The target is holo-[acyl-carrier-protein] synthase from Myxococcia.

Target sequence: MRGIGTDIVDVRRLSRSMRRQASFVEMVFSENERRFCDAQPRPDRHYAARFAAKEAFLKALGMGVFGGVALREIEVVREPGGASLLRLGPTAAAALRQAGGDHPLLSLSHQREMALAFVVVP

Starting minibinder sequence: SLNLSRKEKIKRFVDKVNQGGVHMSVDGDVPDEVLIKALKILLSAFGIEEKEEYIELKKEMEKAAKKAREKGKEDIAAQLELIIKILEKLIKQ

Here is the predicted structure of the unmutated complex.
């Protein structure tokens, strides 16, 4: 096991950031992620979970090791059946390999107005 | 893995934090119940689930945090201290 990252995101705080910066959503989230989240009854909850997952992934690889990885490359994908996993773009995948890691494992949870993400890099 | 003694499970977790292999972060004013939930999930990945285990873990992490501070390992010490703070809340609930 190379590392575990966890991140806790306040849904309301993230929602404010998304409204304040028009470009934030496009910079952080892939088109697929935006399409999925915007289709949900509470888009902000789903955006917050995805933001937490991206941060948890970077943390699992260690702070200060990964400058330049675009957050939208760390994509949360919903499988048939409802499970979520990480799909990595080229830069994120290269960062994982350079850290000596294997395919990351993702767990998402919510409590109150918080989104929780856990990423394990085997 | 899951047949490890209490001492072995605790040692595995503390060693992993000391190696920089566990990284927990908190963004904003997070209610105690959410912090406790997140920590319980993290600890259960190491088989640490009982109140007696939490108490022993806290003692070992306090020793590790002091040692990390003495060695100037500030990032590691901060991680240990964050988890200790949440662990105190978990033990008292």

Nothing was tested at the bench, so every structure and every effect on binding is a model's prediction.

## Trial 1: M24Q/S25F

Both mutations fell in the binder's strand. M24 rested against target T6, while S25 paired its backbone with T6 and hydrogen-bonded to target D7 and K59. Set against the incumbent (the best design so far, here the starting one), the variant was a far weaker predicted binder. It could not be placed reliably on the target. Phenylalanine may have crowded a polar site suited to serine, although M24Q could also have contributed.

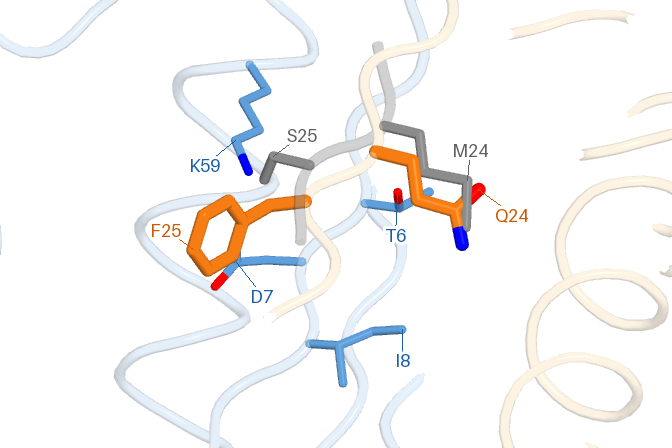
Close-up of S25F and M24Q with target T6, D7, I8 and K59, showing old side chains in gray, new ones in orange and target residues in blue. Here and below, any dashes link polar atoms that lie close in one sampled model; the text follows the consensus of the predictions, so the two can differ.

## Trial 2: A38G/F46M

In the binder's second helix, A38 touched target I8, and F46 lay against target M1 and I4. According to the prediction, the variant bound worse than the incumbent. Its position on the target was uncertain. Glycine tends to destabilize helices and methionine is more flexible than phenylalanine, so either could have loosened this hydrophobic face.

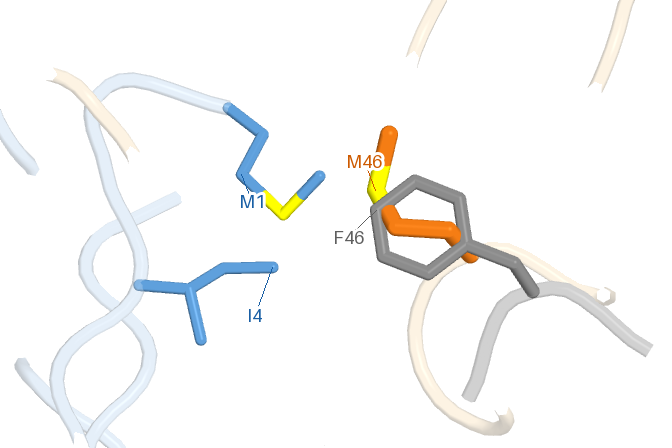
Close-up of F46M with target M1 and I4.

## Trial 3: H23I/D27N

Binder H23 made backbone hydrogen bonds to target I4 and T6 and leaned on target K59. Further along the strand, D27 formed a salt bridge with target R13. With H23I/D27N, modelled binding held roughly steady, and the incumbent stayed. I23 kept the old contacts and added target G62 and M63, whereas the uncharged N27 only grazed target D7 and R13. Extra packing may have offset the lost salt bridge, or neither change mattered much.

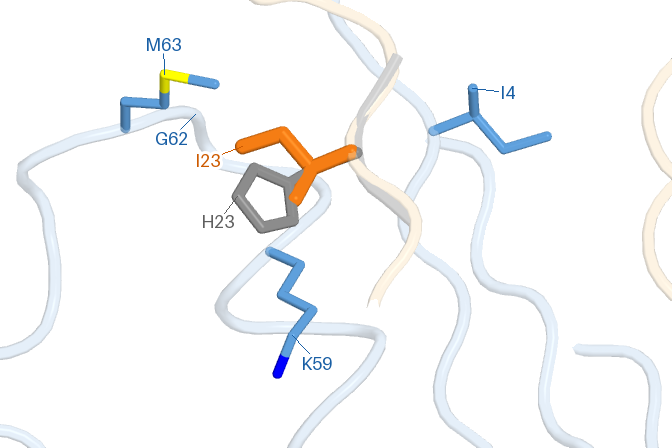
Close-up of H23I with target I4, K59, G62 and M63.

## Trial 4: H23F/K37M

Binder H23, beside target K59, was changed together with K37 of the second helix, which hydrogen-bonded to target S109 and the H110 backbone and lay against Q111. The variant was a weaker predicted binder than the incumbent. No dependable bound structure emerged. Methionine cannot make lysine's side-chain hydrogen bonds, which offered a plausible explanation, but the pair did not separate the two mutations.

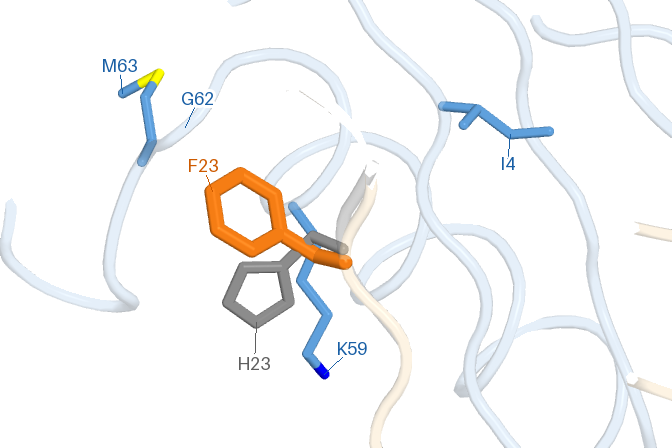
Close-up of H23F with target I4, K59, G62 and M63.

## Trial 5: E33D

Near the start of the second helix, binder E33 lay against target R112 and formed a salt bridge with it. The prediction had E33D binding better than the incumbent, and the mutation was carried forward. D33 retained both interactions and added a hydrogen bond to target Q111, while binder V34 gained contact with R112. Aspartate carries the same charge on a shorter side chain, which probably let the helix sit more snugly against these residues.

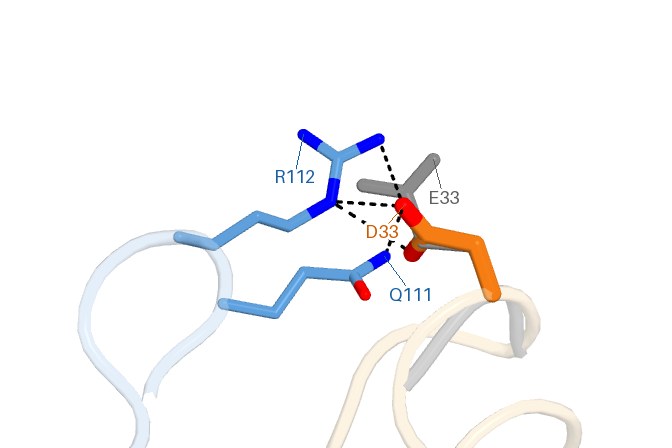
Close-up of E33D with target Q111 and R112.

## Trial 6: V26A/L42R

V26, in the binder's strand, only brushed target I8, and L42, in the second helix, rested on target I4. Computed binding dropped sharply with V26A/L42R, and the variant had no reliable placement. Putting a long, charged arginine into a hydrophobic contact was the likelier cause, though trimming V26 might also have weakened the strand.

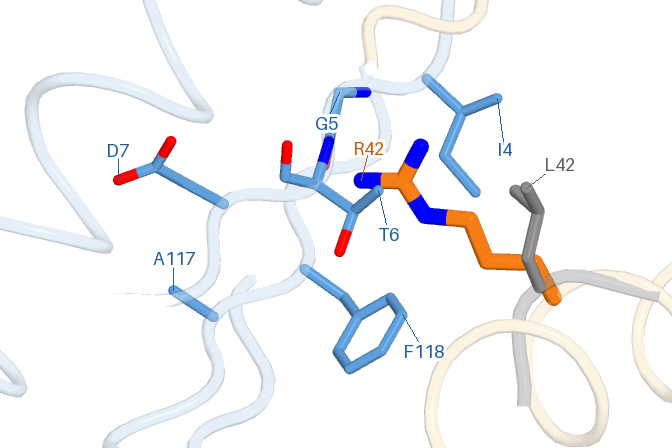
Close-up of L42R, laid onto the earlier design's pose, with target I4, G5, T6, D7, A117 and F118.

## Trial 7: V22A

Binder V22, in the strand, made side-chain contact with target I4. Set against the incumbent, V22A was predicted to be a roughly equivalent binder and was not retained. Alanine scarcely reached I4, and binder S25 lost its hydrogen bond to target K59. Neither contact appeared essential in this background.

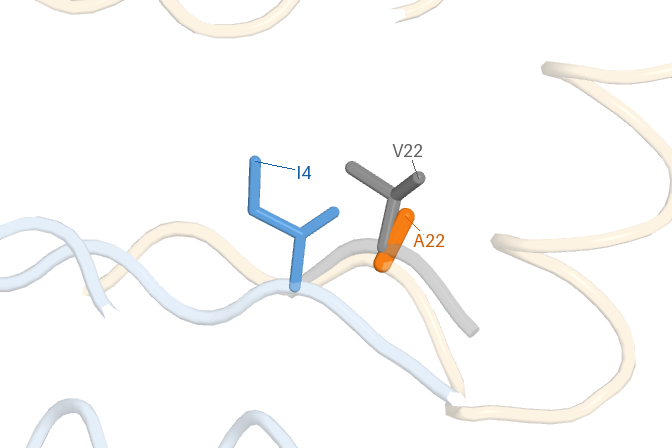
Close-up of V22A with target I4.

## Trial 8: I41K

Binder I41, in the second helix, lay against target F118. According to the prediction, I41K bound better than the incumbent, and it took over. K41 still touched F118, while binder L42 gained contact with F118 and binder K37 with target L116. Lysine's hydrocarbon stem can cover an aromatic ring while its charged tip stays in polar surroundings, and its flexibility may have let the helix settle closer.

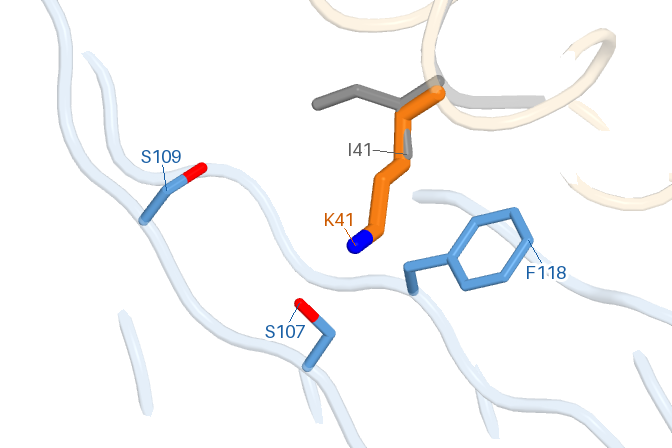
Close-up of I41K with target S107, S109 and F118.

## Trial 9: K16R/D33G

K16, in the binder's first helix, hydrogen-bonded to the backbone of target M1, and binder D33 engaged target Q111 and R112. With both replaced, modelled binding fell steeply. R16 kept its bond and also reached target R2, but G33 made only a faint contact with Q111. Binder K37 also lost its hold on target H110 and Q111. The missing aspartate and its salt bridge seemed the more likely cause, although K16R was not tested alone.

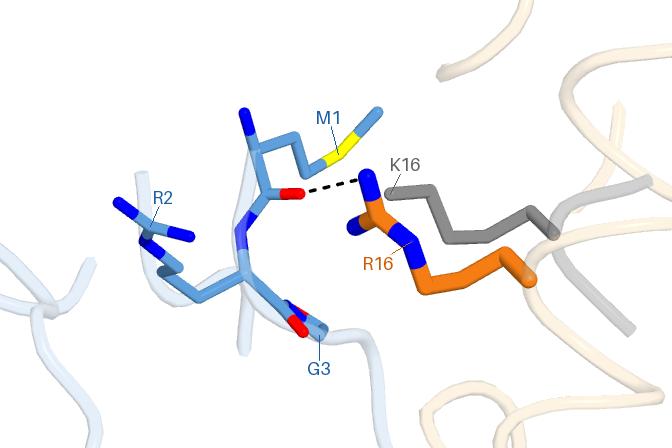
Close-up of K16R with target M1, R2 and G3.

## Trial 10: K37R/A38M

Binder K37 bonded to the backbone of target H110 and lay against target Q111 and L116, while its neighbour A38 touched target I8. The variant was a far weaker predicted binder than the incumbent. R37 made only a hydrogen bond to Q111, and M38 reached target T6 and L116. Meanwhile, binder M24 lost contact with T6, and S25 lost its backbone bond to T6 and its packing against target K59. The larger side chains, perhaps especially methionine, appeared to lever the binder's strand away.

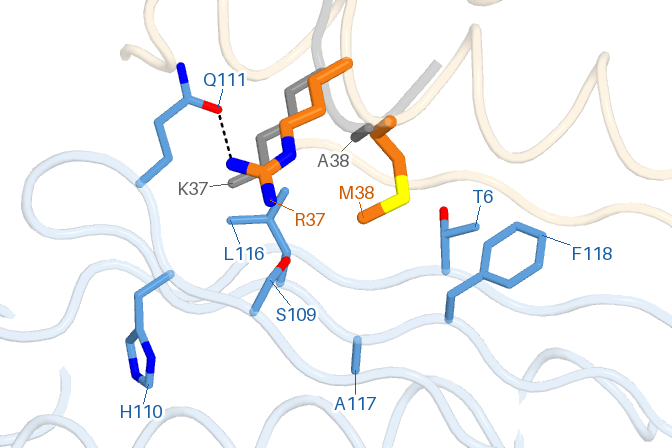
Close-up of A38M and K37R with target T6, S109, H110, Q111, L116, A117 and F118.

## Trial 11: V22A/V34I

Binder V22 by now only skimmed target I4, whereas V34, in the second helix, nestled among target I8, Q111, R112, M114 and L116. The model had this variant binding better than the incumbent, and both mutations were kept. A22 stayed marginal, and I34 touched the same five residues. Binder D27 gained backbone bonds to target I8 and D10, K37 traded its H110 bond and Q111 packing for a Q111 hydrogen bond, and D33 stopped packing against R112. Since V22A alone had changed little in an earlier background, isoleucine's extra carbon probably helped by filling the site more completely.

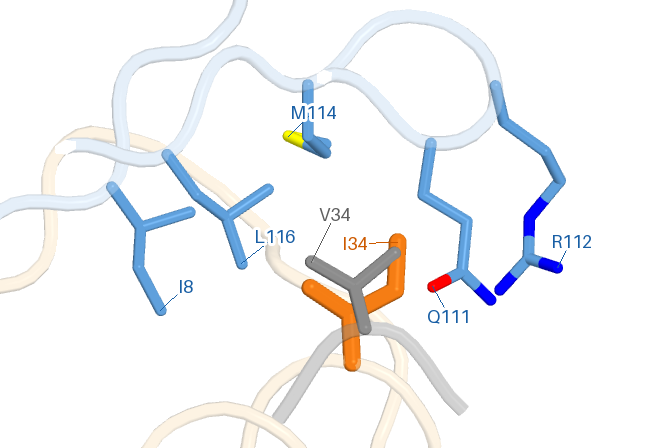
Close-up of V34I with target I8, Q111, R112, M114 and L116.

## Trial 12: M24Y/L42D

In the binder, M24 rested against target T6, and L42 against target I4 and F118. Computed binding declined severely with M24Y/L42D, and no trustworthy complex was obtained. As in trial 6, a charge had replaced L42, suggesting that this position needed a hydrophobic side chain. The bulky tyrosine could have added to the damage.

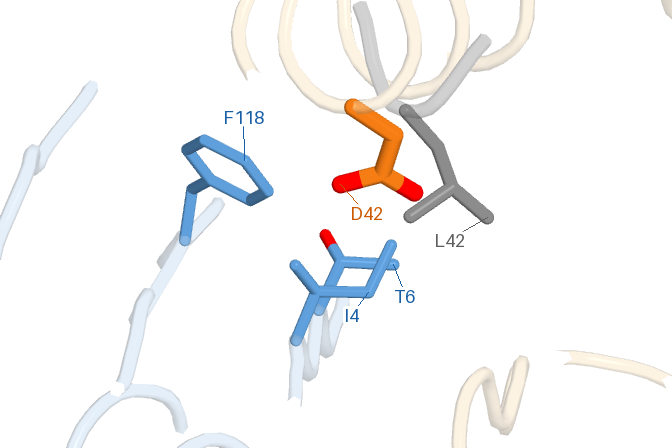
Close-up of L42D with target I4, T6 and F118.

## Trial 13: K16M/G21K

Binder K16 hydrogen-bonded to the backbone of target M1, and G21, in the loop before the binder's strand, paired its backbone with target I4. Set against the incumbent, the variant was a stronger predicted binder and replaced it. M16 gave up the hydrogen bond and settled against target G3, while K21 preserved the backbone pairing. Nonpolar packing or a less flexible loop may have helped, but the contacts did not show which.

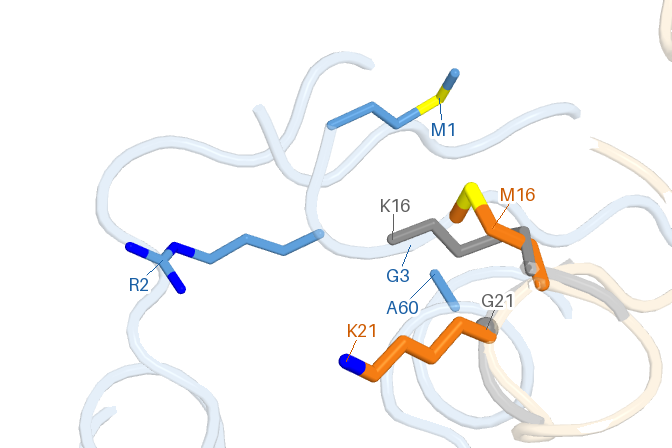
Close-up of G21K and K16M with target M1, R2, G3 and A60.

## Trial 14: K9R

Binder K9, in the first helix, had no persistent contact with the target. According to the prediction, K9R bound about as well as the incumbent, which remained in place. R9 made no lasting contact either, as might be expected of a conservative exchange away from the interface.

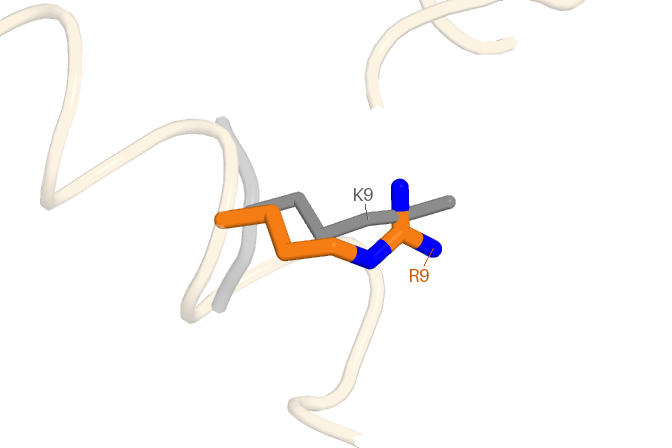
Close-up of K9R, with no target residue near enough to be drawn.

## Trial 15: R12E/V26L

Binder R12, in the first helix, lightly touched target M1, and V26, in the strand, grazed target D7 and I8. Modelled binding held about level with R12E/V26L, and neither mutation was kept. E12 had no stable contact, and L26 grazed the same two residues. Both positions seemed peripheral enough to tolerate these changes, even a reversal of charge.

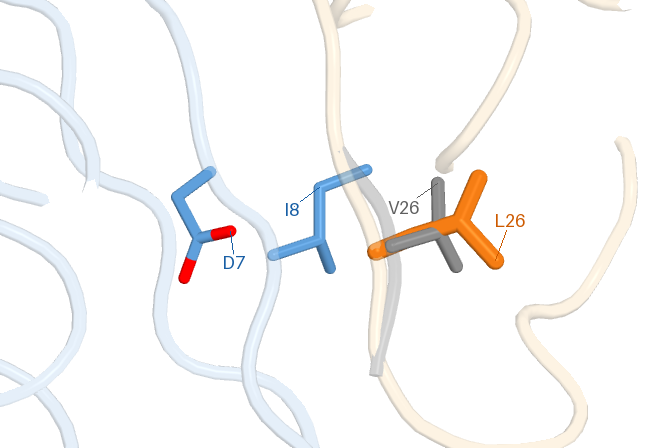
Close-up of V26L with target D7 and I8.

## Trial 16: D33Q/I34L

Binder D33 formed a salt bridge with target R112, and I34 contacted target I8, Q111, R112, M114 and L116. The variant was a much weaker predicted binder than the incumbent. Q33 made no persistent contact, L34 retained only I8 and M114, and binder K37 lost its bond to Q111. Binder A38 shifted from I8 to L116. Losing the charge, moving the side-chain branch point, or both, probably loosened the helix's grip.

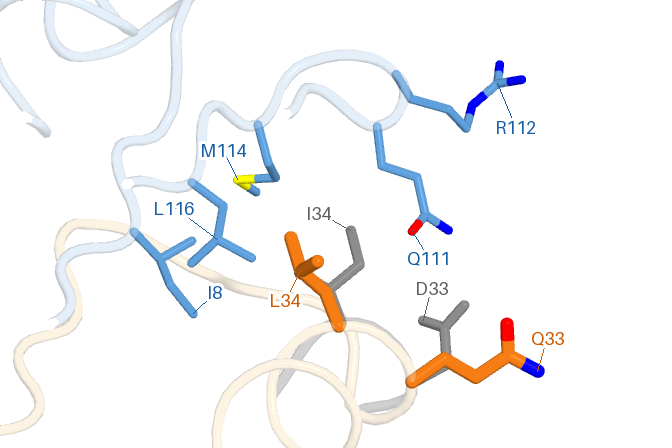
Close-up of I34L and D33Q with target I8, Q111, R112, M114 and L116.

## Trial 17: H23F/M24I

In the binder's strand, H23 paired with target I4 and T6 and leaned on K59, while M24 touched T6. The prediction had the variant binding better than the incumbent, and both mutations were carried forward. F23 kept the backbone bonds and packed against target I4, G5, T6, A56, K59 and A60, whereas I24 only brushed T6 and I8. Binder K21, S25 and V26 gained packing against target R2, D7 and I8, respectively, although D27, K37 and A38 each lost a contact.

The phenyl ring probably filled a pocket between a target strand and helix, and isoleucine may have steadied the binder's strand, so neither could take sole credit. H23F had also appeared in trial 4, whose predicted loss may therefore have reflected K37M or the earlier background.

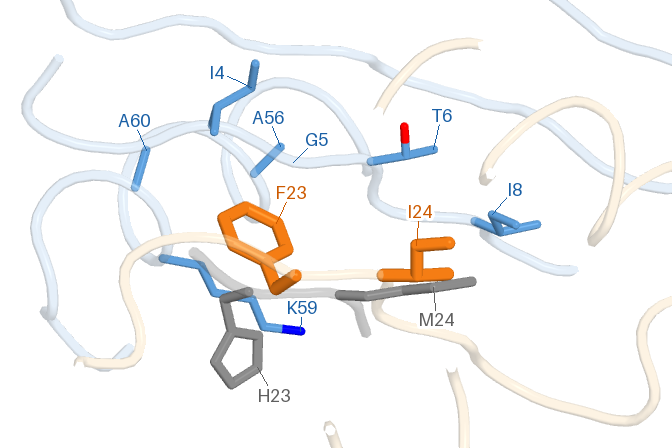
Close-up of H23F and M24I with target I4, G5, T6, I8, A56, K59 and A60.

## Trial 18: A22L

Binder A22, in the strand, made only slight contact with target I4. With A22L, computed binding dropped heavily. L22 packed against I4, and binder M16, D27 and K37 each gained a contact, but F23 lost target I4 and G5, and K21 lost target R2. Valine and alanine had both been tolerated here, so the larger leucine probably pushed F23 partly out of its pocket.

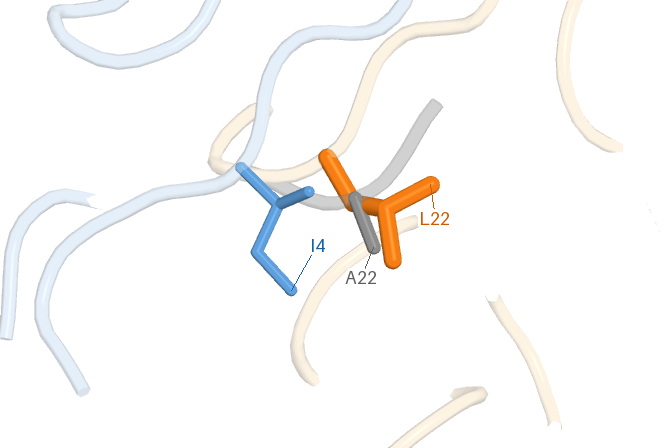
Close-up of A22L with target I4.

## What the predictions favor

The best design came from trial 17. It carried K16M/G21K/V22A/H23F/M24I/E33D/V34I/I41K and was predicted to bind far better than the starting design, with a confidently modelled interface.

Final sequence: SLNLSRKEKIKRFVDMVNQGKAFISVDGDVPDDILIKALKKLLSAFGIEEKEEYIELKKEMEKAAKKAREKGKEDIAAQLELIIKILEKLIKQ

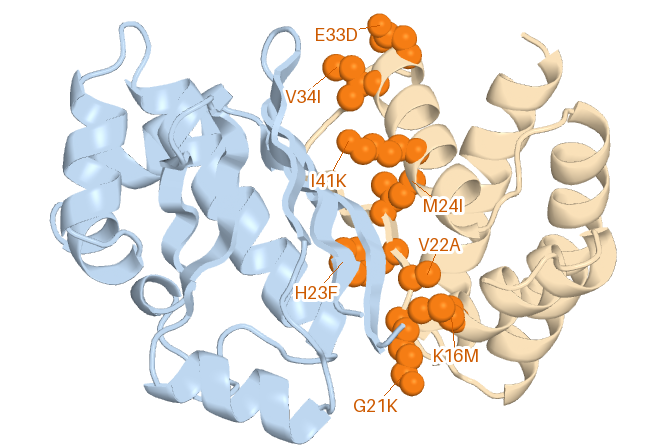
The whole final complex, with the target in pale blue, the binder in pale orange and side chains that differ from the start as orange spheres.

The predictions favored a binder whose backbone paired with target I4, T6 and I8 through positions 21, 23, 25 and 27. Along that stretch, the best design had a small residue at 22, an aromatic ring at 23 reaching target A56, K59 and A60, and a serine at 25 bonding to target D7 and K59. Binder D27 formed a salt bridge with target R13, though it appeared less critical.

In the binder's second helix, the predictions favored a short acidic side chain at 33 for target Q111 and R112, and isoleucine at 34 against target M114 and L116. Lysine suited position 41, where it covered target F118 and, in the final design, hydrogen-bonded to target S107. Alanine at 38 and hydrophobic residues at 42 and 46, both against target I4, completed this face.

The clearest thing to avoid was leucine at 22. Paired mutations also argued, less directly, against bulk at 25 or 38, charge at 42, loss of the acid at 33, leucine at 34 and replacement of K37. Across these predictions, a new contact was of little use if it disturbed the strand pairing or displaced a well-seated neighbour.